# A minibinder against a coil containing protein

A tryptophan in one of the target's loops is the most distinctive residue of this site on a coil containing protein. It has a glutamate on either side, and the rest of the site includes an isoleucine- and threonine-rich stretch and the start of a helix near the N-terminus. The starting binder was a helical design of 94 residues.

Target sequence: MSNPSINPINHYQNQVKKVHEMVESVGFTLDEICTNEWENTYQILDGEEVIFSTKAITITSARPQIRAFVEGYKYRDKEAWKI

Starting binder: SRAARILEKVITIKRELEGMLKLIKSTEKEDELQVIRVDLINLNTRYSNKVRTLEAMGDPDLKKPIAELRDVLRIVRRRRRRAIRRIRRIRRNQ

Computed backbone of the complex, before any changes:
């Protein structure tokens, strides 16, 4: 049982879910912060600590920044184990 | 000032809209176009509400910033229509 009348919303929600899963795959949390009426921003947290904040106002603009952060973390984490 | 802050935000929003246009032109995936379409709907709602709030203040110093935000809304709507046309073309070719 699907709801085809909200097809664009399903695609949007799936993309948001994928970005959350990407961040969670490396042990962090993604949060959407509305700092004022002008800005919705996405922040990556380690527990309560903000370790990365995007400058994007849409998920379309935030996703590549978040992907770059996660890939960079994976690289640095892999290097730490090469001792 | 408030007027200067709004004009600065207009520049940032327009830059993001240009990035979105490039993605609308380059992507071949309908699901990515649908995400862009929803983002544009959300931007239209947000800045339409902001224009309404600013107009209610009746501040003549805000006349130019409000006009600039209305221009942003015209661009948002144009980008949305383009995304919809691309989605229709993709569906027709499948």
């Amino acid at each position: 049982m699907s709801n085809p009348s909200i097809n664009p919303i399903n695609h949007y929600q799936n993309q948001v879910k994928k970005v959350h899963e990407m961040v969670e795959s490396v042990g962090f949390t993604l949060d959407e912060i509305c700092t004022n009426e002008w800005e919705n921003t996405y922040q990556i947290l380690d527990g309560e600590e903000v370790i990365f904040s995007t400058k994007a106002i849409t998920i379309t603009s935030a996703r590549p920044q978040i992907r770059a952060f996660v890939e960079g973390y994976k690289y640095r984490d892999k290097e730490a184990w090469k001792i | 000032s408030r007027a200067a802050r709004i004009l600065e935000k207009v520049i940032t929003i327009k830059r993001e809209l240009e990035g979105m246009l490039k993605l609308i032109k380059s992507t071949e995936k309908e699901d990515e176009l649908q995400v862009i379409r929803v983002d544009l709907i959300n931007l239209n709602t947000r800045y339409s509400n902001k224009v309404r709030t600013l107009e209610a203040m009746g501040d003549p110093d805000l006349k130019k910033p409000i006009a600039e935000l209305r221009d942003v809304l015209r661009i948002v709507r144009r980008r949305r229509r383009r995304a919809i046309r691309r989605i229709r073309r993709i569906r027709r070719n499948q």

All structures and changes in binding described here were computed by a model that assessed predicted interfaces, and none was measured. Each step made one or more substitutions in the parent, meaning the best design up to that point, and was judged against it.

At the outset, the binder's I6, K9, Y47, K50 and L69 surrounded target W38. The binder's first helix also ran past target I57 and T58, while its second reached target P8, H11 and Y12.

## Step 1: M20I + D39Q

M20I + D39Q left predicted binding about the same. In the parent, M20 on the first helix and D39 on the second both rested against target T58, and D39 hydrogen-bonded to target T60, including its backbone. The variant docked differently, with I20 making no consistent contact and Q39 lying against target G47. The similar result therefore did not show that the original contacts were dispensable. The parent was retained.

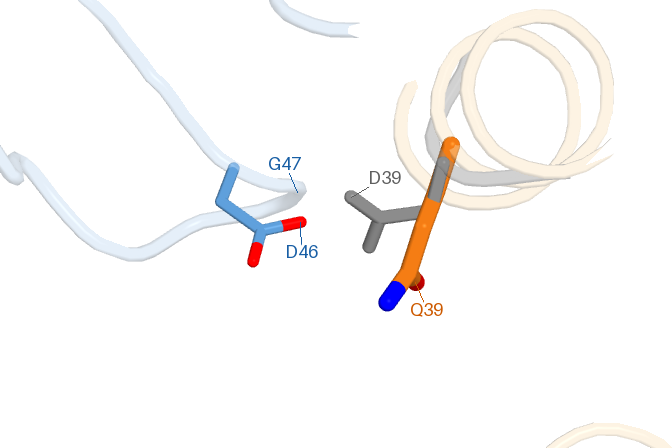
D39Q near target D46 and G47, with the old binder laid onto the new pose, the old side chain in gray, the new one in orange and target residues in blue. Here and below, any dashes link polar atoms that lie close in one sampled model; some don't hold up in repeat predictions, and the text doesn't count them.

## Step 2: L23Y + L69F

With L23Y + L69F, the modelled interface deteriorated. Binder L23, on the first helix, had only grazed target T60, while L69 on the third helix had packed against target W38. The variant could not be placed with confidence. Aromatic rings may have been too bulky for spaces shaped around leucine, though either substitution could have been responsible. Neither was kept.

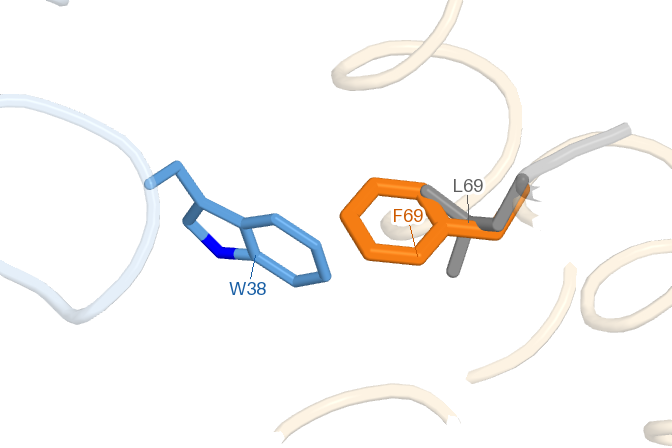
L69F beside target W38.

## Step 3: V35A + K50M

V35A + K50M was predicted to diminish binding. On the binder's second helix, V35 had covered target Y12 and Q15, and K50 had lain along target W38 while forming a salt bridge with target E37. Alanine offers less nonpolar surface, and methionine keeps roughly lysine's reach without its charge. Either loss could explain why no reliable pose emerged, and the pair was dropped.

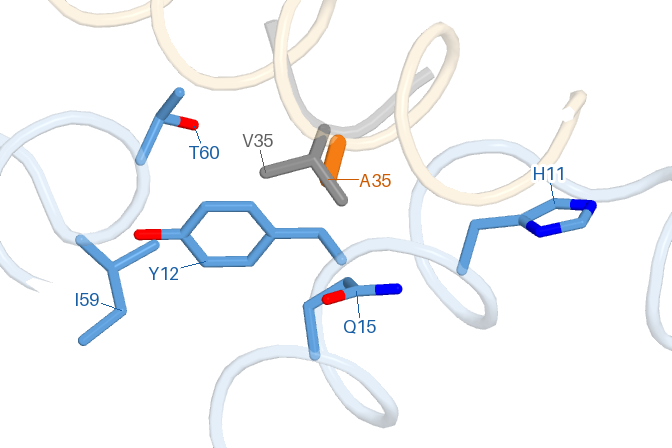
V35A among target H11, Y12, Q15, I59 and T60.

## Step 4: M57E + R79L

The modelled interface held about level after M57E + R79L. Binder positions 57 and 79, on the second and third helices, had no lasting contact with the target before or after, which probably explains their tolerance of altered charge. Elsewhere, binder L17 met target I57, and binder E16 came close to the similarly charged target E39. The parent stayed in place.

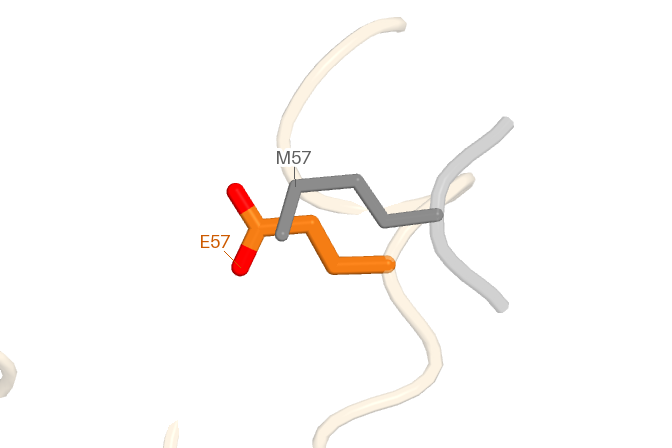
M57E, with no target residue near enough to be drawn.

## Step 5: E16V + N42I

E16V + N42I was predicted to diminish binding sharply. From the first helix, binder E16 had packed against target I57 and hydrogen-bonded to its backbone and to target S61. Binder N42, on the second helix, had just brushed target Y12. Valine's side chain cannot make hydrogen bonds, so E16V was the likelier reason that no dependable pose was found, but it was not tested alone. Both were discarded.

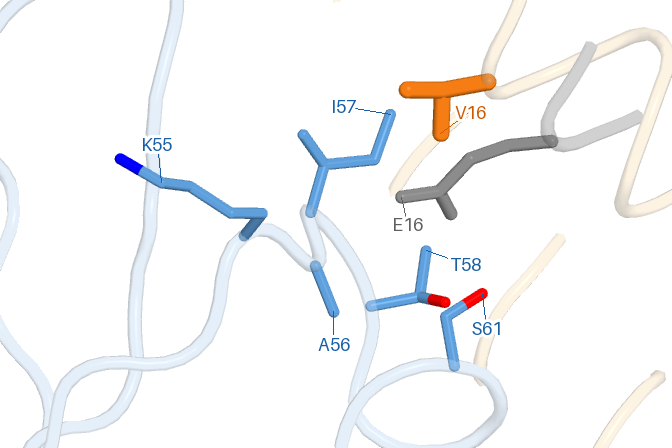
E16V near target A56, I57, T58 and S61, with the variant laid onto the parent's pose.

## Step 6: I13V

I13V made no appreciable difference to predicted binding. Although one carbon smaller, valine on the binder's first helix still packed against target I57, and binder E16 picked up a packing contact with target S61. Either branched hydrophobic residue seemed adequate here, and isoleucine remained.

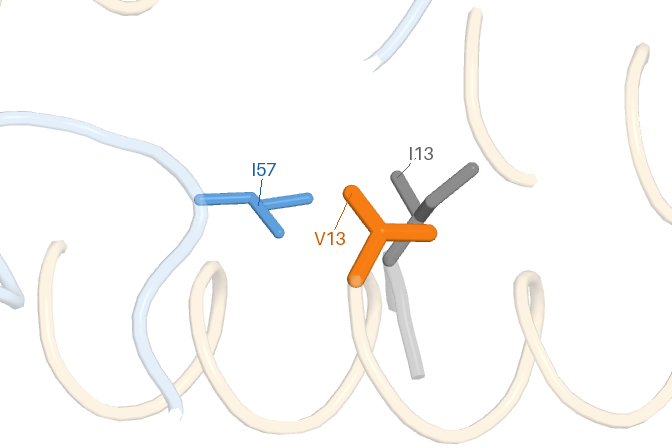
I13V against target I57.

## Step 7: V38I + R79L

After V38I + R79L, the modelled interface was essentially as good as before. Binder V38, on the second helix, had touched target P8, I9 and Y12. Isoleucine kept P8 and Y12 but lost I9, and binder R37 came against target P8. Binder position 79 again stayed clear of the target. Extra bulk at position 38 apparently added nothing, and the parent was unchanged.

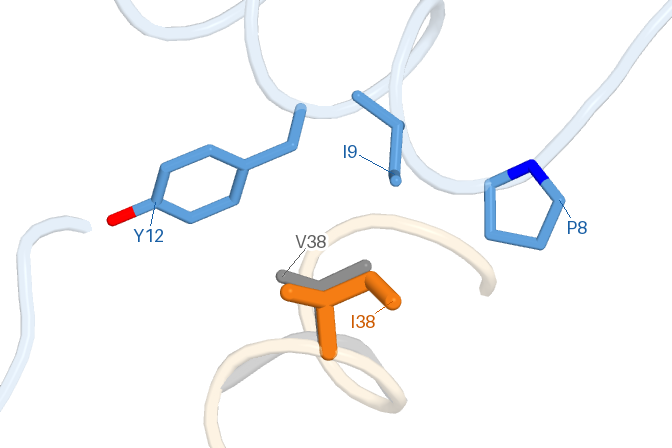
V38I facing target P8, I9 and Y12.

## Step 8: E16K + M57N

The modelled interface deteriorated with E16K + M57N, and the binder's placement became uncertain. Lysine reversed the charge at binder position 16 and could not accept hydrogen bonds, as glutamate could from the backbone of target I57 and from target S61. Binder M57 had made no regular contact, so suspicion fell mainly on E16K, without proof. The pair was set aside.

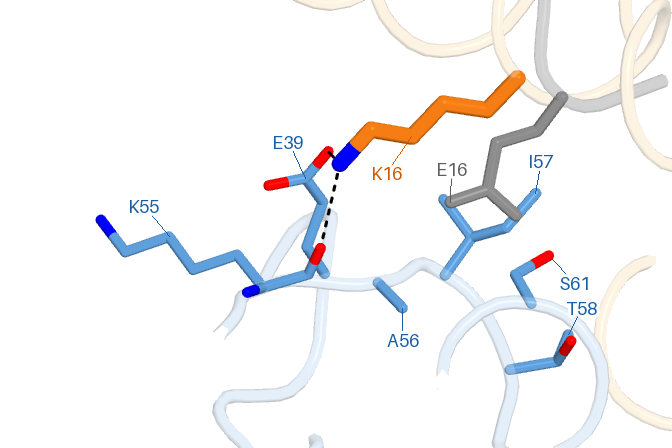
E16K near target E39, A56, I57, T58 and S61.

## Step 9: Q34S + R46Q

Q34S + R46Q was predicted to diminish binding. Both positions lie on the binder's second helix, where Q34 had packed against target P8 and H11, and R46 had made only glancing contact with target E37, W38, N40 and I57. Both side chains became shorter, and position 46 lost its positive charge beside an acidic loop. Either change might account for the lack of a convincing pose, and neither went forward.

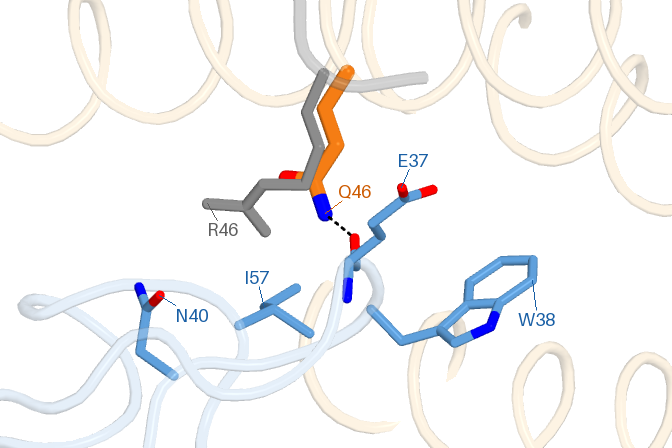
R46Q near target E37, W38, N40 and I57.

## Step 10: M20H + N42F

The modelled interface improved with M20H + N42F. Where binder M20 had simply touched target T58, histidine hydrogen-bonded to it and packed against target I57, T58 and T60. Binder F42 turned asparagine's marginal contact with target Y12 into proper packing. A polar ring plausibly suited the threonines, and a nonpolar ring the tyrosine, but their contributions could not be separated.

Binder L17 also reached target I57. On the other hand, binder D39 lost its hydrogen bond to the backbone of target T60, and binder E16 lay near the like charge of target E39. This variant became the parent.

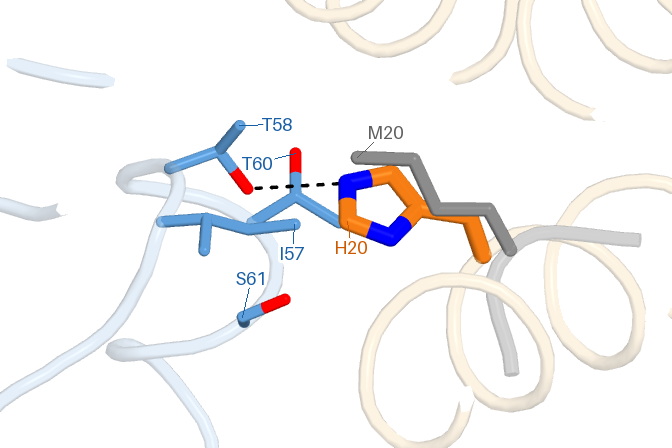
M20H beside target I57, T58, T60 and S61.

## Step 11: L43W + Y47V

Under L43W + Y47V, the modelled interface deteriorated severely. On the second helix, binder L43 had fitted against target I57 and T58, while Y47 had packed on target W38 and hydrogen-bonded to its backbone. Tryptophan may have crowded the first spot, and valine lacked both the ring and the hydroxyl used at the second. No trustworthy pose remained to tell these effects apart, and the parent stood.

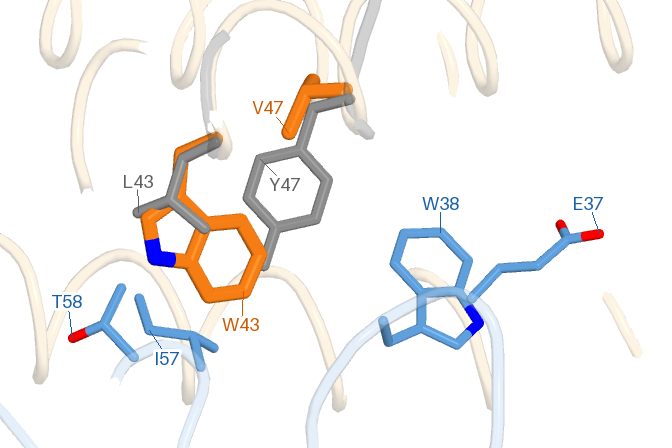
L43W + Y47V near target E37, W38, I57 and T58, with the variant laid onto the parent's pose.

## Step 12: D39S + L43F

A steep fall in binding was predicted for D39S + L43F. Binder D39 had packed against target T58 and hydrogen-bonded to target T60, a partner that the shorter serine might not reach. Phenylalanine put a rigid ring where binder L43 had met target I57 and T58. The model settled on no clear pose, and neither substitution was retained.

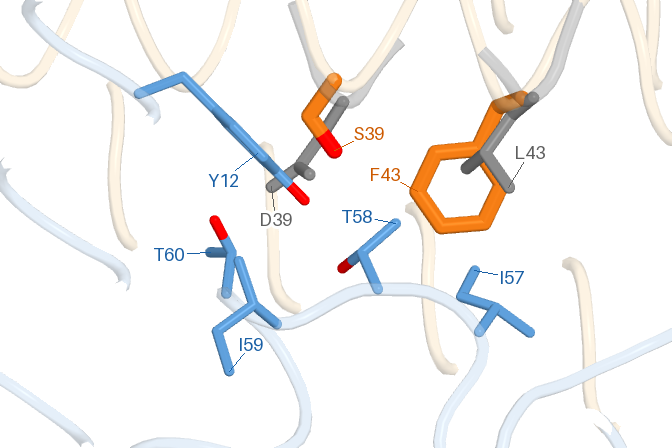
D39S + L43F near target Y12, I57, T58, I59 and T60, with the variant laid onto the parent's pose.

## Step 13: L43M

L43M alone was predicted to diminish binding greatly, leaving the pose unresolved. Methionine is hydrophobic and close to leucine in size, but it is unbranched and more flexible. Together with the tryptophan and phenylalanine variants, this suggested that leucine's particular shape mattered against target I57 and T58, or in supporting the binder's own helices. Leucine was kept.

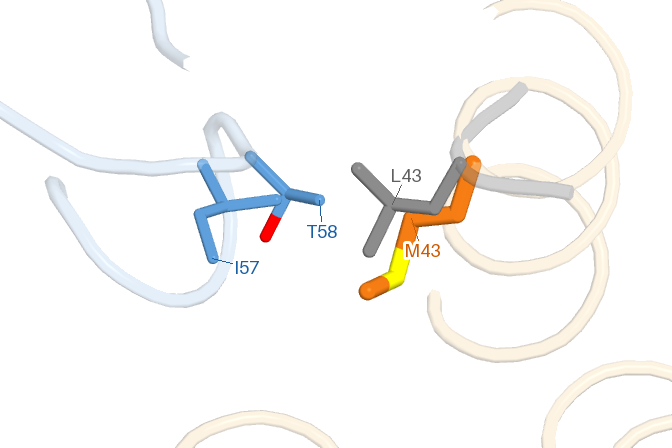
L43M beside target I57 and T58.

## Step 14: E16D + R46H

E16D + R46H made the modelled interface deteriorate drastically. In this parent, binder R46 packed against target E37 and W38, and hydrogen-bonded to target N40 and the backbones of target W38 and I57. Histidine has less reach and is mostly uncharged. Aspartate preserved binder E16's charge but may have been too short to bond with target I57 and S61. Without a reliable pose the cause stayed open, and both were rejected.

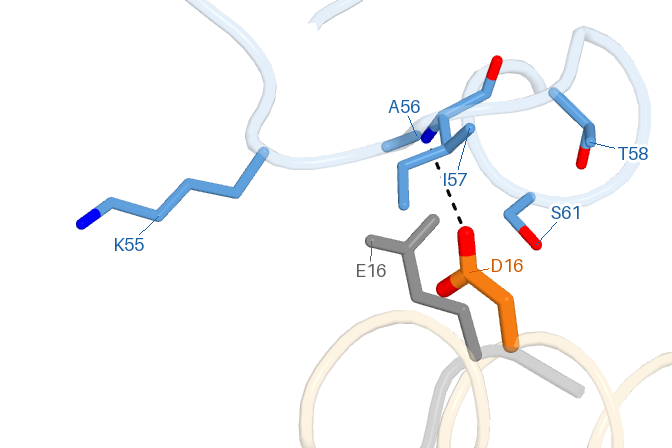
E16D near target K55, A56, I57, T58 and S61.

## Step 15: V38A

V38A was predicted to boost binding. Alanine on the binder's second helix still touched target P8 and Y12, and although it gave up target I9, binder F42 now packed against that residue. The smaller side chain may have made room for the phenylalanine one helical turn away, and alanine also favors helices. This was consistent with isoleucine bringing no gain earlier, before F42 was present. V38A was carried forward.

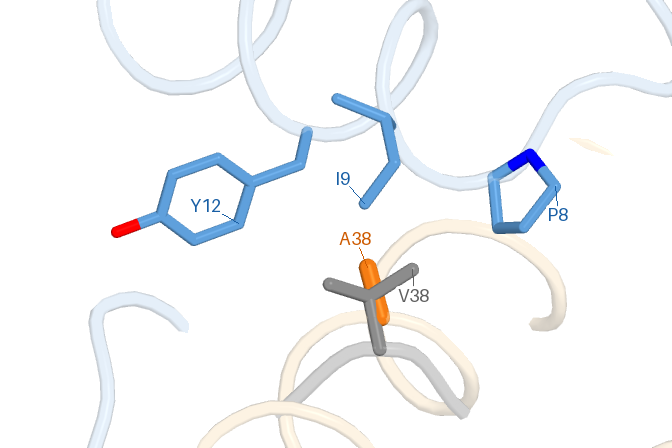
V38A facing target P8, I9 and Y12.

## Step 16: R37V + T45I

With R37V + T45I, the modelled interface improved. Both lie on the binder's second helix: valine packed against target P8 as arginine had, and position 45 had no persistent target contact as either residue. Binder D31 gained a hydrogen bond to target H11, and binder Q34 one to the backbone of target N7, while binder R46 lost its bond to the backbone of target I57. A compact nonpolar group may suit the proline, but the substituted residues' own contacts did not explain the gain. The pair entered the parent together.

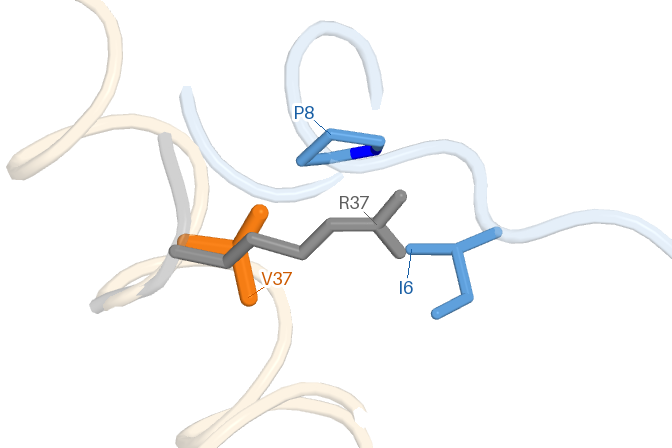
R37V beside target I6 and P8.

## Step 17: Q34T + R46Y

Q34T + R46Y was predicted to diminish binding substantially. Binder Q34 had packed against target I6 and H11 and bonded to the backbone of target N7, probably beyond threonine's reach. Binder R46 had lain across target E37, W38 and E39, hydrogen-bonding to target N40 and the W38 backbone. Tyrosine offered neither its positive charge nor its spread of donors. Either loss could have left the pose in doubt, and the parent was kept.

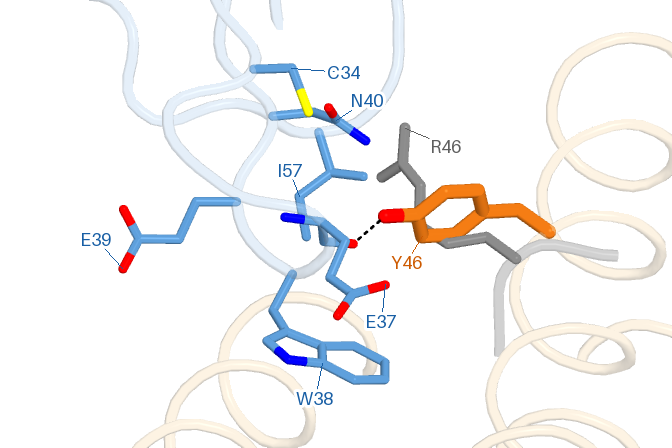
R46Y among target E37, W38, E39, N40 and I57.

## The resulting design

The best design came from step 16 and carried M20H + R37V + A38 in place of V38 + N42F + T45I. Its interface was modelled with confidence, and it was predicted to bind far better than the starting binder.

Final binder: SRAARILEKVITIKRELEGHLKLIKSTEKEDELQVIVADLIFLNIRYSNKVRTLEAMGDPDLKKPIAELRDVLRIVRRRRRRAIRRIRRIRRNQ

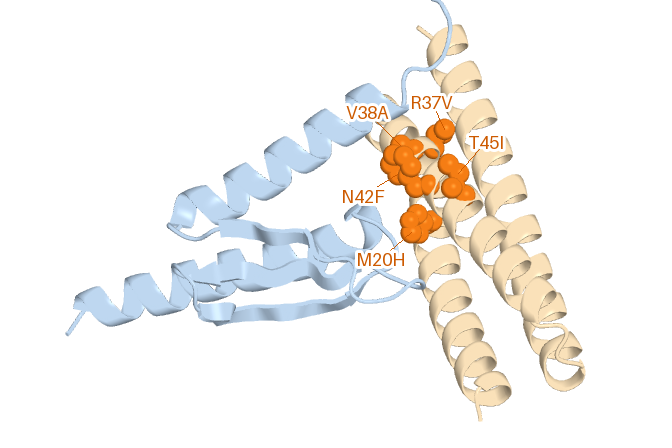
The whole final complex, with the target in pale blue, the binder in pale orange and the side chains that differ from the start as orange spheres.

## What the target wants from a binder

Around target W38, the predictions favored an enclosure of hydrophobic surface, supplied by binder I6, I13, Y47 and L69 and the long side chains of K9, R46 and K50. The lysines also paired with the flanking target glutamates, and R46 donated hydrogen bonds to the loop and to target N40.

Along target I57 to S61, they favored close nonpolar packing bordered by hydrogen bonds. Leucine at binder position 43 was the clearest requirement, while position 13 accepted isoleucine or valine. Binder E16, H20 and D39 provided the polar partners.

At the target's N-terminal helix, the preferred arrangement was a small residue at binder position 38 next to an aromatic one at 42, together covering target P8, I9 and Y12. Binder V35 and V37 added nonpolar contacts, and D31 and Q34 added hydrogen bonds.

The predictions argued against replacing binder L43, even with methionine. Every variant that altered E16, Q34 or R46 also fared worse, as did those that removed Y47 or K50 or enlarged L69, although all of these were paired substitutions and leave the individual blame uncertain.